The target is a transglycosylase SLT domain-containing protein from Verrucomicrobiota.

Target sequence: MKTLTALFAALVLTMSLSARAGLTDLEAISLIESGGNDYAVGDAGEVSRYQILPKVWRSYTRSHEYQNRWLAGEVAKRHLSTLQQSFQREAGRAPGDFELYVLWNAGLDYYRRHGFSPRRVASTIRERADRFVNLKNYLTPNRHTEQARVGN

Starting binder: SELRDKLRKRLDVLQTLLDAAKAAGPDEESAERALELANIIAGMILETAPERGPSEETQAEFARLIDRAAGGDPPESIDAFSRLAREVERLL

Co-folded model of the target and the binder:
Amino acid sequence: MKTLTALFAALVLTMSLSARAGLTDLEAISLIESGGNDYAVGDAGEVSRYQILPKVWRSYTRSHEYQNRWLAGEVAKRHLSTLQQSFQREAGRAPGDFELYVLWNAGLDYYRRHGFSPRRVASTIRERADRFVNLKNYLTPNRHTEQARVGN
Amino acid sequence: SELRDKLRKRLDVLQTLLDAAKAAGPDEESAERALELANIIAGMILETAPERGPSEETQAEFARLIDRAAGGDPPESIDAFSRLAREVERLL
Repeated sequence: MKTLTALFAALVLTMSLSARAGLTDLEAISLIESGGNDYAVGDAGEVSRYQILPKVWRSYTRSHEYQNRWLAGEVAKRHLSTLQQSFQREAGRAPGDFELYVLWNAGLDYYRRHGFSPRRVASTIRERADRFVNLKNYLTPNRHTEQARVGN
Repeated sequence: SELRDKLRKRLDVLQTLLDAAKAAGPDEESAERALELANIIAGMILETAPERGPSEETQAEFARLIDRAAGGDPPESIDAFSRLAREVERLL
């Protein structure tokens, strides 16, 4: 009885705090790219929990500590900002969430070649971008609190 | 229906998080974070499901699976949430 009550209260509190504390863009990327595995190495040699190409990584730091979560976070933050700024310059608008993931996963050159059009993105990339959008819609601070309300 | 579409999207989020927990490898902290988020989505699924009227027996099973997930280590939680996902899929 008391154990079940404590478990329920902890579940409710955890749900509230986690949802409001929020899922960041980088955390959502990490979940999709590696499950947050700091030691992940991709088929093309992508490194860290964010699956960053070594060439991209080296443009931000000389360190090879790919598993260093703080360093990887700083590299990822700078790279994401660079992708957003470059897209803004070329497309004349900020990327939506779907497009942000496309830029992260496939790069600006890829998206440009596909006319900055979500419909022209390869299906495997679109599937991952849809997961990114859904994660953010349900688990970030920028989601509407009405999504948590019961009925009208 | 709008309720069915909402449930479908929440189920897809749950699956994404289960895949993330599996991919975390030996990093228990990362697996636990993904499963913490999965627990949040499971709560949203339960909130949605009562409006579709599952039997009391089914609701009890959902509650048992979530309780097992909350009390288990990552492999147990993944198994419990995976079973929940399959049961919810059958309601669609």

All structures and outcomes here are computed predictions about the interface, with no experiment behind them.

Problem: Binder A24, in helix 1, grazes target S34, G35 and N37, while binder R33, in helix 2, forms a salt bridge with target E27. How does A24R+R33N compare with the starting design, the first incumbent?

Solution: It ranks far lower and is dropped. The mutant cannot be placed reliably on the target. Losing the bridge or crowding the target loop with arginine could each be responsible.

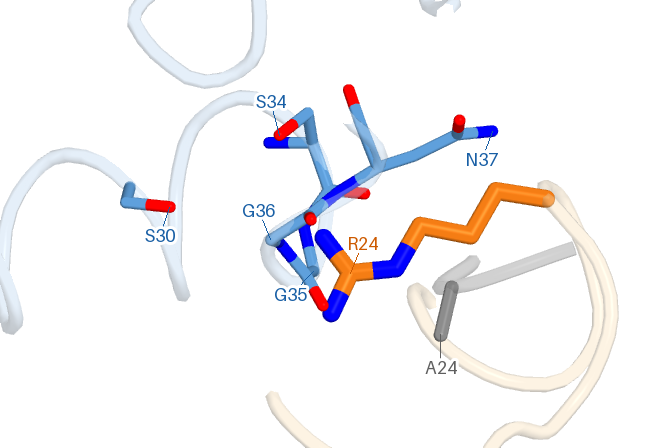
A24R near target S30 and S34 to N37, with the mutant overlaid on the earlier pose (old side chain gray, new orange, target residues blue). Dashes in these pictures mark polar contacts in a single prediction; the discussion ignores those that don't recur across predictions.

Problem: Binder I41, in helix 2, rests against target L139. What does I41Y do?

Solution: It underperforms heavily in silico. The tyrosine lies against target Y138 and hydrogen-bonds to its backbone, but binder I40 loses target L139. The ring may disturb nonpolar packing more than new polar contacts can repay.

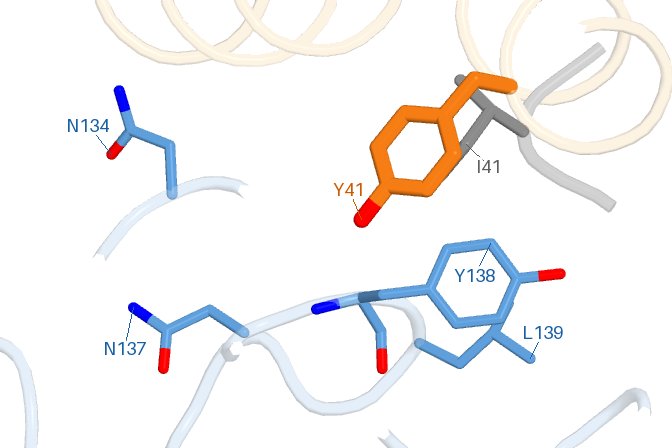
I41Y with target N134, N137, Y138 and L139.

Problem: Binder K6, in helix 1, only brushes target Y138. How does K6E fare?

Solution: It comes out ahead in the prediction and becomes the incumbent. The glutamate sits against target Y138 and hydrogen-bonds to it, while binder I41 moves from target L139 to Y138. A carboxylate is a good acceptor for a tyrosine hydroxyl, which may explain the gain.

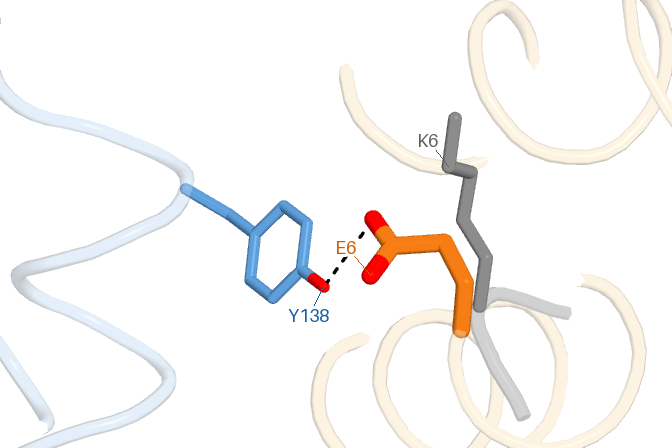
K6E beside target Y138, with the old binder overlaid on the new pose.

Problem: Binder I40, in helix 2, contacts target L17 and L139. What follows from I40A?

Solution: The ranking is about level, so I40 stays. The alanine meets target A19, and binder T16 and D19 engage target R131, while binder E36 loses its salt bridge to target R20. These changes may offset one another.

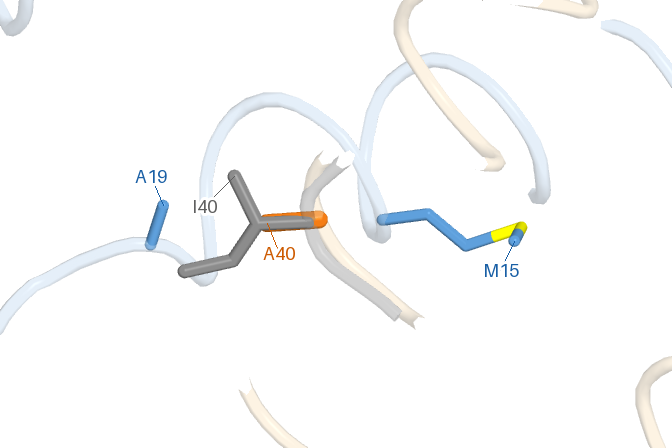
I40A near target M15 and A19, with the old binder overlaid on the new pose.

Problem: Binder E6 leans on target Y138 and hydrogen-bonds to it. Where does E6D rank?

Solution: It roughly ties with the incumbent, which is retained. The binder settles differently, and the shorter aspartate forms a salt bridge with target R143 instead. An acid here seems able to find more than one useful partner.

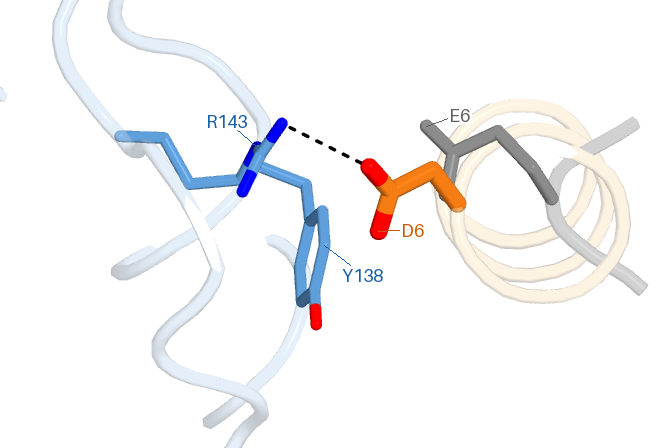
E6D with target Y138 and R143.

Problem: Neither binder D19, in helix 1, nor binder R52, in helix 2, touches the target consistently. What comes of D19R+R52M?

Solution: This mutant outperforms the incumbent in silico and replaces it. Binder M52 makes no lasting contact, and binder R19 sits near target R131, another positive charge. Binder V13 gains target L135, while the bridge from binder E36 to target R20 disappears. The contacts do not readily explain the result, and neither substitution can be credited alone.

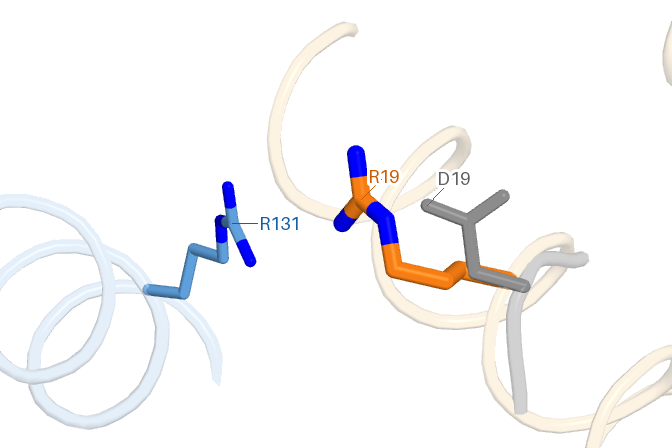
D19R beside target R131.

Problem: Binder R19 lies near target R131, and binder E36, in helix 2, skims target A19. How does R19T+E36G compare?

Solution: The prediction hardly moves, and the incumbent stands. Neither new residue keeps a contact with the target, suggesting that both old side chains are dispensable.

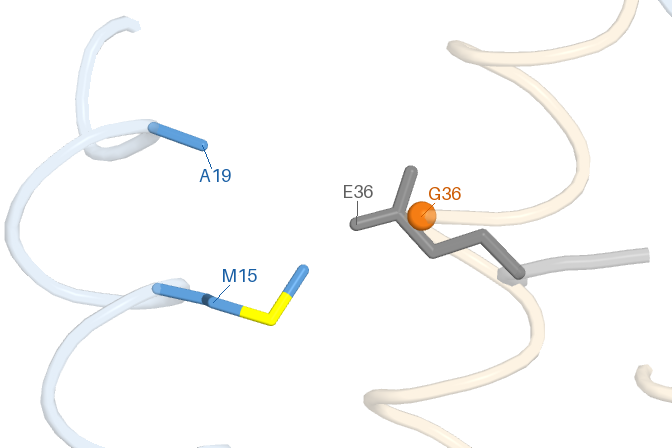
E36G near target M15 and A19.

Problem: In helix 2, binder I41 now rests on target Y138, while binder I45 has no regular target partner. What is the effect of I41F+I45N?

Solution: The mutant is far inferior by the score. The phenylalanine only grazes target L139, and the asparagine finds no partner. Binder L17 and A20 lose target L135 and L31, respectively. A ring at position 41 may again be too bulky, though a polar residue at 45 could also unsettle the helix.

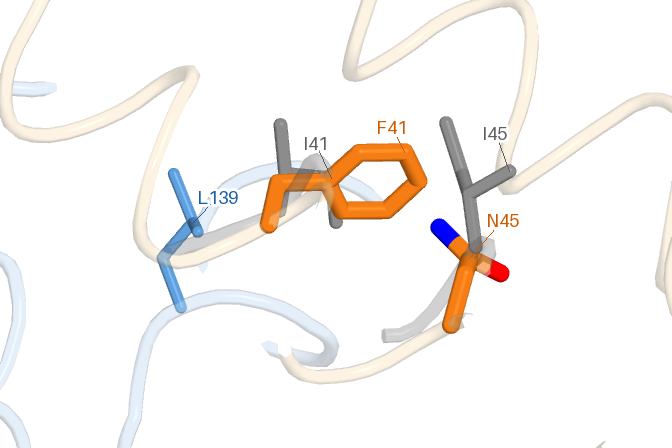
I41F+I45N near target L139, with the old binder overlaid on the new pose.

Problem: Binder R19 neighbors target R131, and binder A24 lightly touches target S34, G35 and N37. What happens with R19Y+A24S?

Solution: It ranks about the same and is not adopted. The tyrosine holds no contact, and the serine brushes target S34 through N37. Binder P26 reaches target Y39 and binder S30 hydrogen-bonds to target R49, without net benefit. Serine is probably small enough to fit beside this loop.

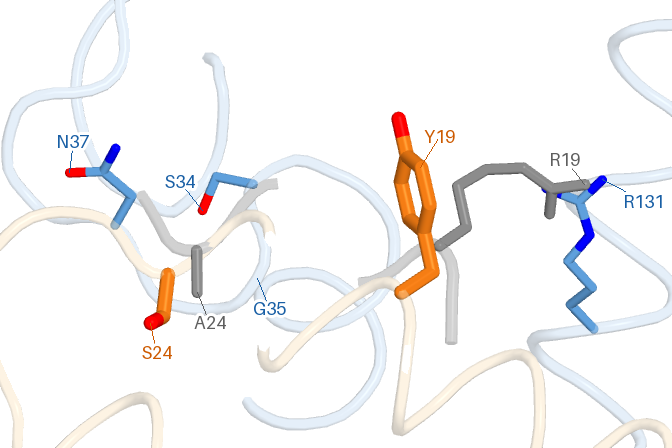
R19Y+A24S with target S34, G35, N37 and R131.

Problem: Binder E6 hydrogen-bonds to target Y138, and binder A34, in helix 2, just reaches target L31. How does E6D+A34N do?

Solution: It draws roughly level, leaving the incumbent in place. This time the aspartate preserves the contacts with target Y138, and the asparagine hydrogen-bonds to the backbone of target G35. Binder M44 loses target Y138, perhaps cancelling any benefit.

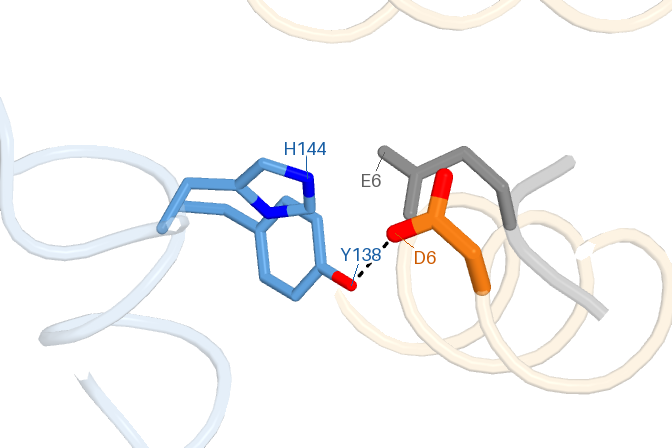
E6D with target Y138 and H144.

Problem: Binder R33 pairs with the opposite charge of target E27. What does R33A do alone?

Solution: It comes out far behind in the prediction. Alanine makes no sustained contact, and no other contacts change. This points to the salt bridge as a key anchor, whose loss could also account for the result of A24R+R33N.

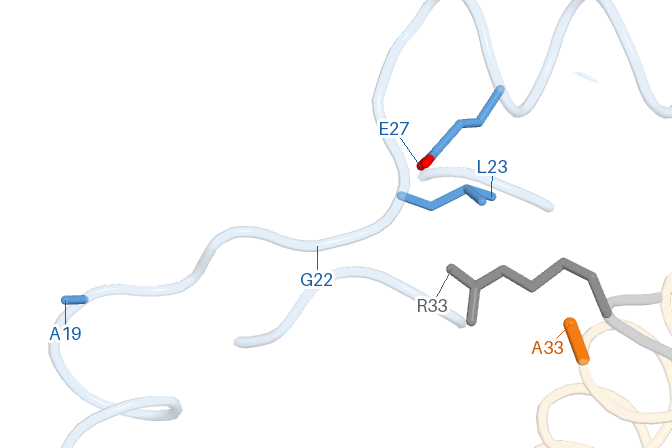
R33A with target A19, G22, L23 and E27.

Problem: In helix 1, binder K9 lies along target Y138 and binder A20 sits against target L31. Where does K9R+A20I land?

Solution: It ranks much lower. The arginine adds a hydrogen bond to target Y138, and the isoleucine contacts target L31 and G35, but binder V13 and T16 both lose target L135. Bulk at position 20 may lever the helix away, although neither substitution is tested alone.

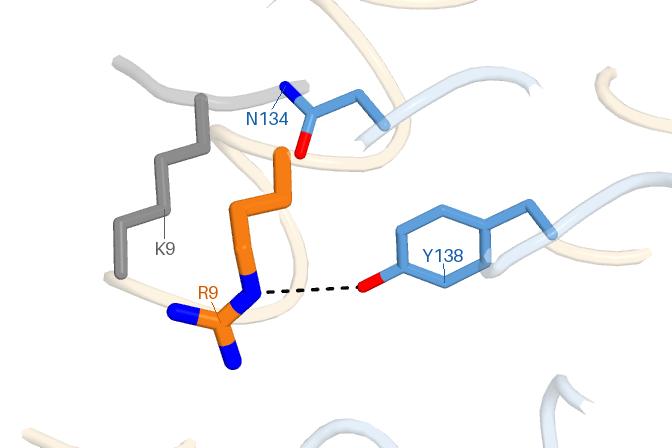
K9R with target N134 and Y138.

Problem: Binder R19 is close to target R131, and binder L37, in helix 2, presses against target L139. What results from R19K+L37K?

Solution: The mutant underperforms in silico. Binder K19 has no stable partner, while binder K37 touches target L23 and L139. The binder repositions, and its T16 and L17 lose target L135. A charge among leucines is the likelier cause, since position 19 has tolerated other residues.

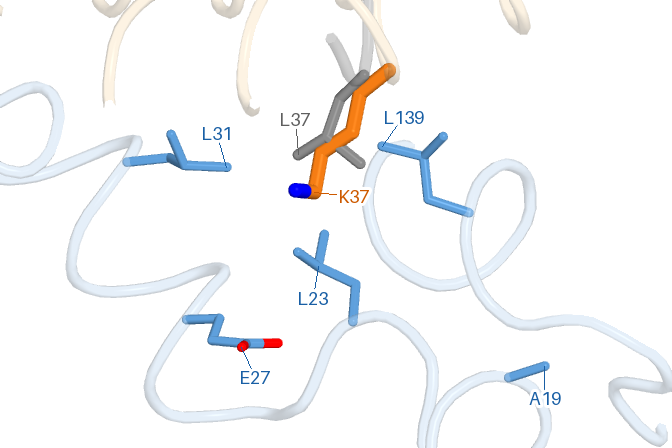
L37K with target A19, L23, E27, L31 and L139.

Problem: Binder T16, in helix 1, contacts target L135. How does T16E fare?

Solution: It is inferior by the score, and by a wide margin. The glutamate keeps target L135 and forms a salt bridge with target R131, while binder D12 loses its hydrogen bond to target N134. Placing a carboxylate against a nonpolar patch may cost more than the bridge returns.

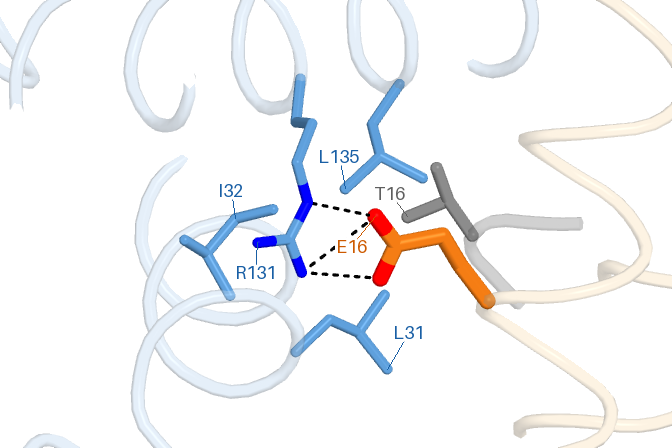
T16E with target L31, I32, R131 and L135.

Problem: Binder E6 hydrogen-bonds to target Y138, and binder A20 rests on target L31. What is the outcome of E6R+A20F?

Solution: It falls far behind in the prediction. The arginine merely brushes target Y138, and the phenylalanine meets target L31 and G35. The binder sits differently, its V13 losing target Y138 and its L17 losing target L135. Removing the acid and enlarging position 20 are both plausible causes.

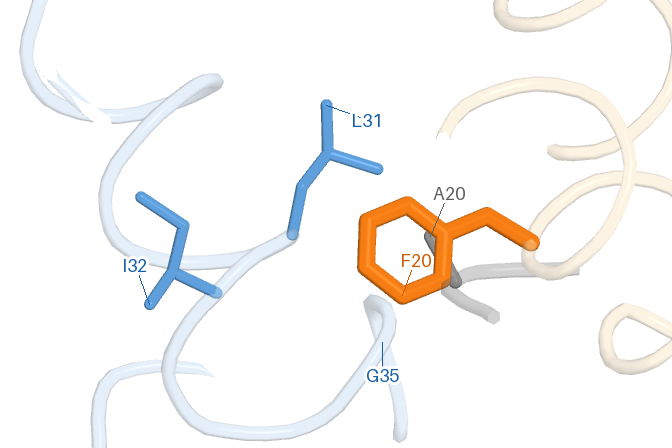
A20F with target L31, I32 and G35.

The best design overall carries K6E+D19R+R52M. It ranks higher than the start, and its interface is confidently predicted.

Final binder: SELRDELRKRLDVLQTLLRAAKAAGPDEESAERALELANIIAGMILETAPEMGPSEETQAEFARLIDRAAGGDPPESIDAFSRLAREVERLL

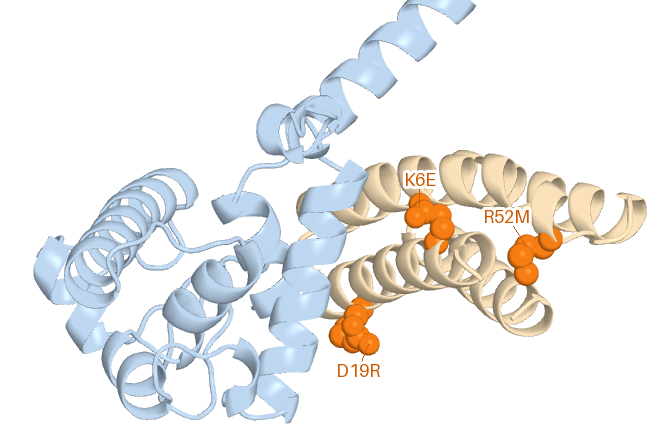
The final complex, with the target pale blue, the binder pale orange and the side chains of K6E+D19R+R52M as orange spheres.

The predictions favor a binder whose two helices cover target L31, L135, Y138 and L139 with mostly nonpolar side chains, here binder V13, T16, L17, A20, L37, I40, I41 and M44. Around that patch they favor arginine at binder position 33, facing target E27, and an acid at position 6, near target Y138. Binder K9 and R10 also flank target Y138, binder D12 and S30 hydrogen-bond to target N134 and G36, and binder D27 and E29 pair with target R69, though none of these is tested alone. Binder positions 19, 36 and 40 tolerate the substitutions in the mutants that draw level.

Single substitutions argue against removing binder R33, or placing glutamate at 16 or tyrosine at 41. Paired ones suggest, less firmly, keeping positions 20 and 24 small, 37 uncharged and 41 aliphatic. An added hydrogen bond or salt bridge is no guarantee of stronger predicted binding, especially when existing packing is lost.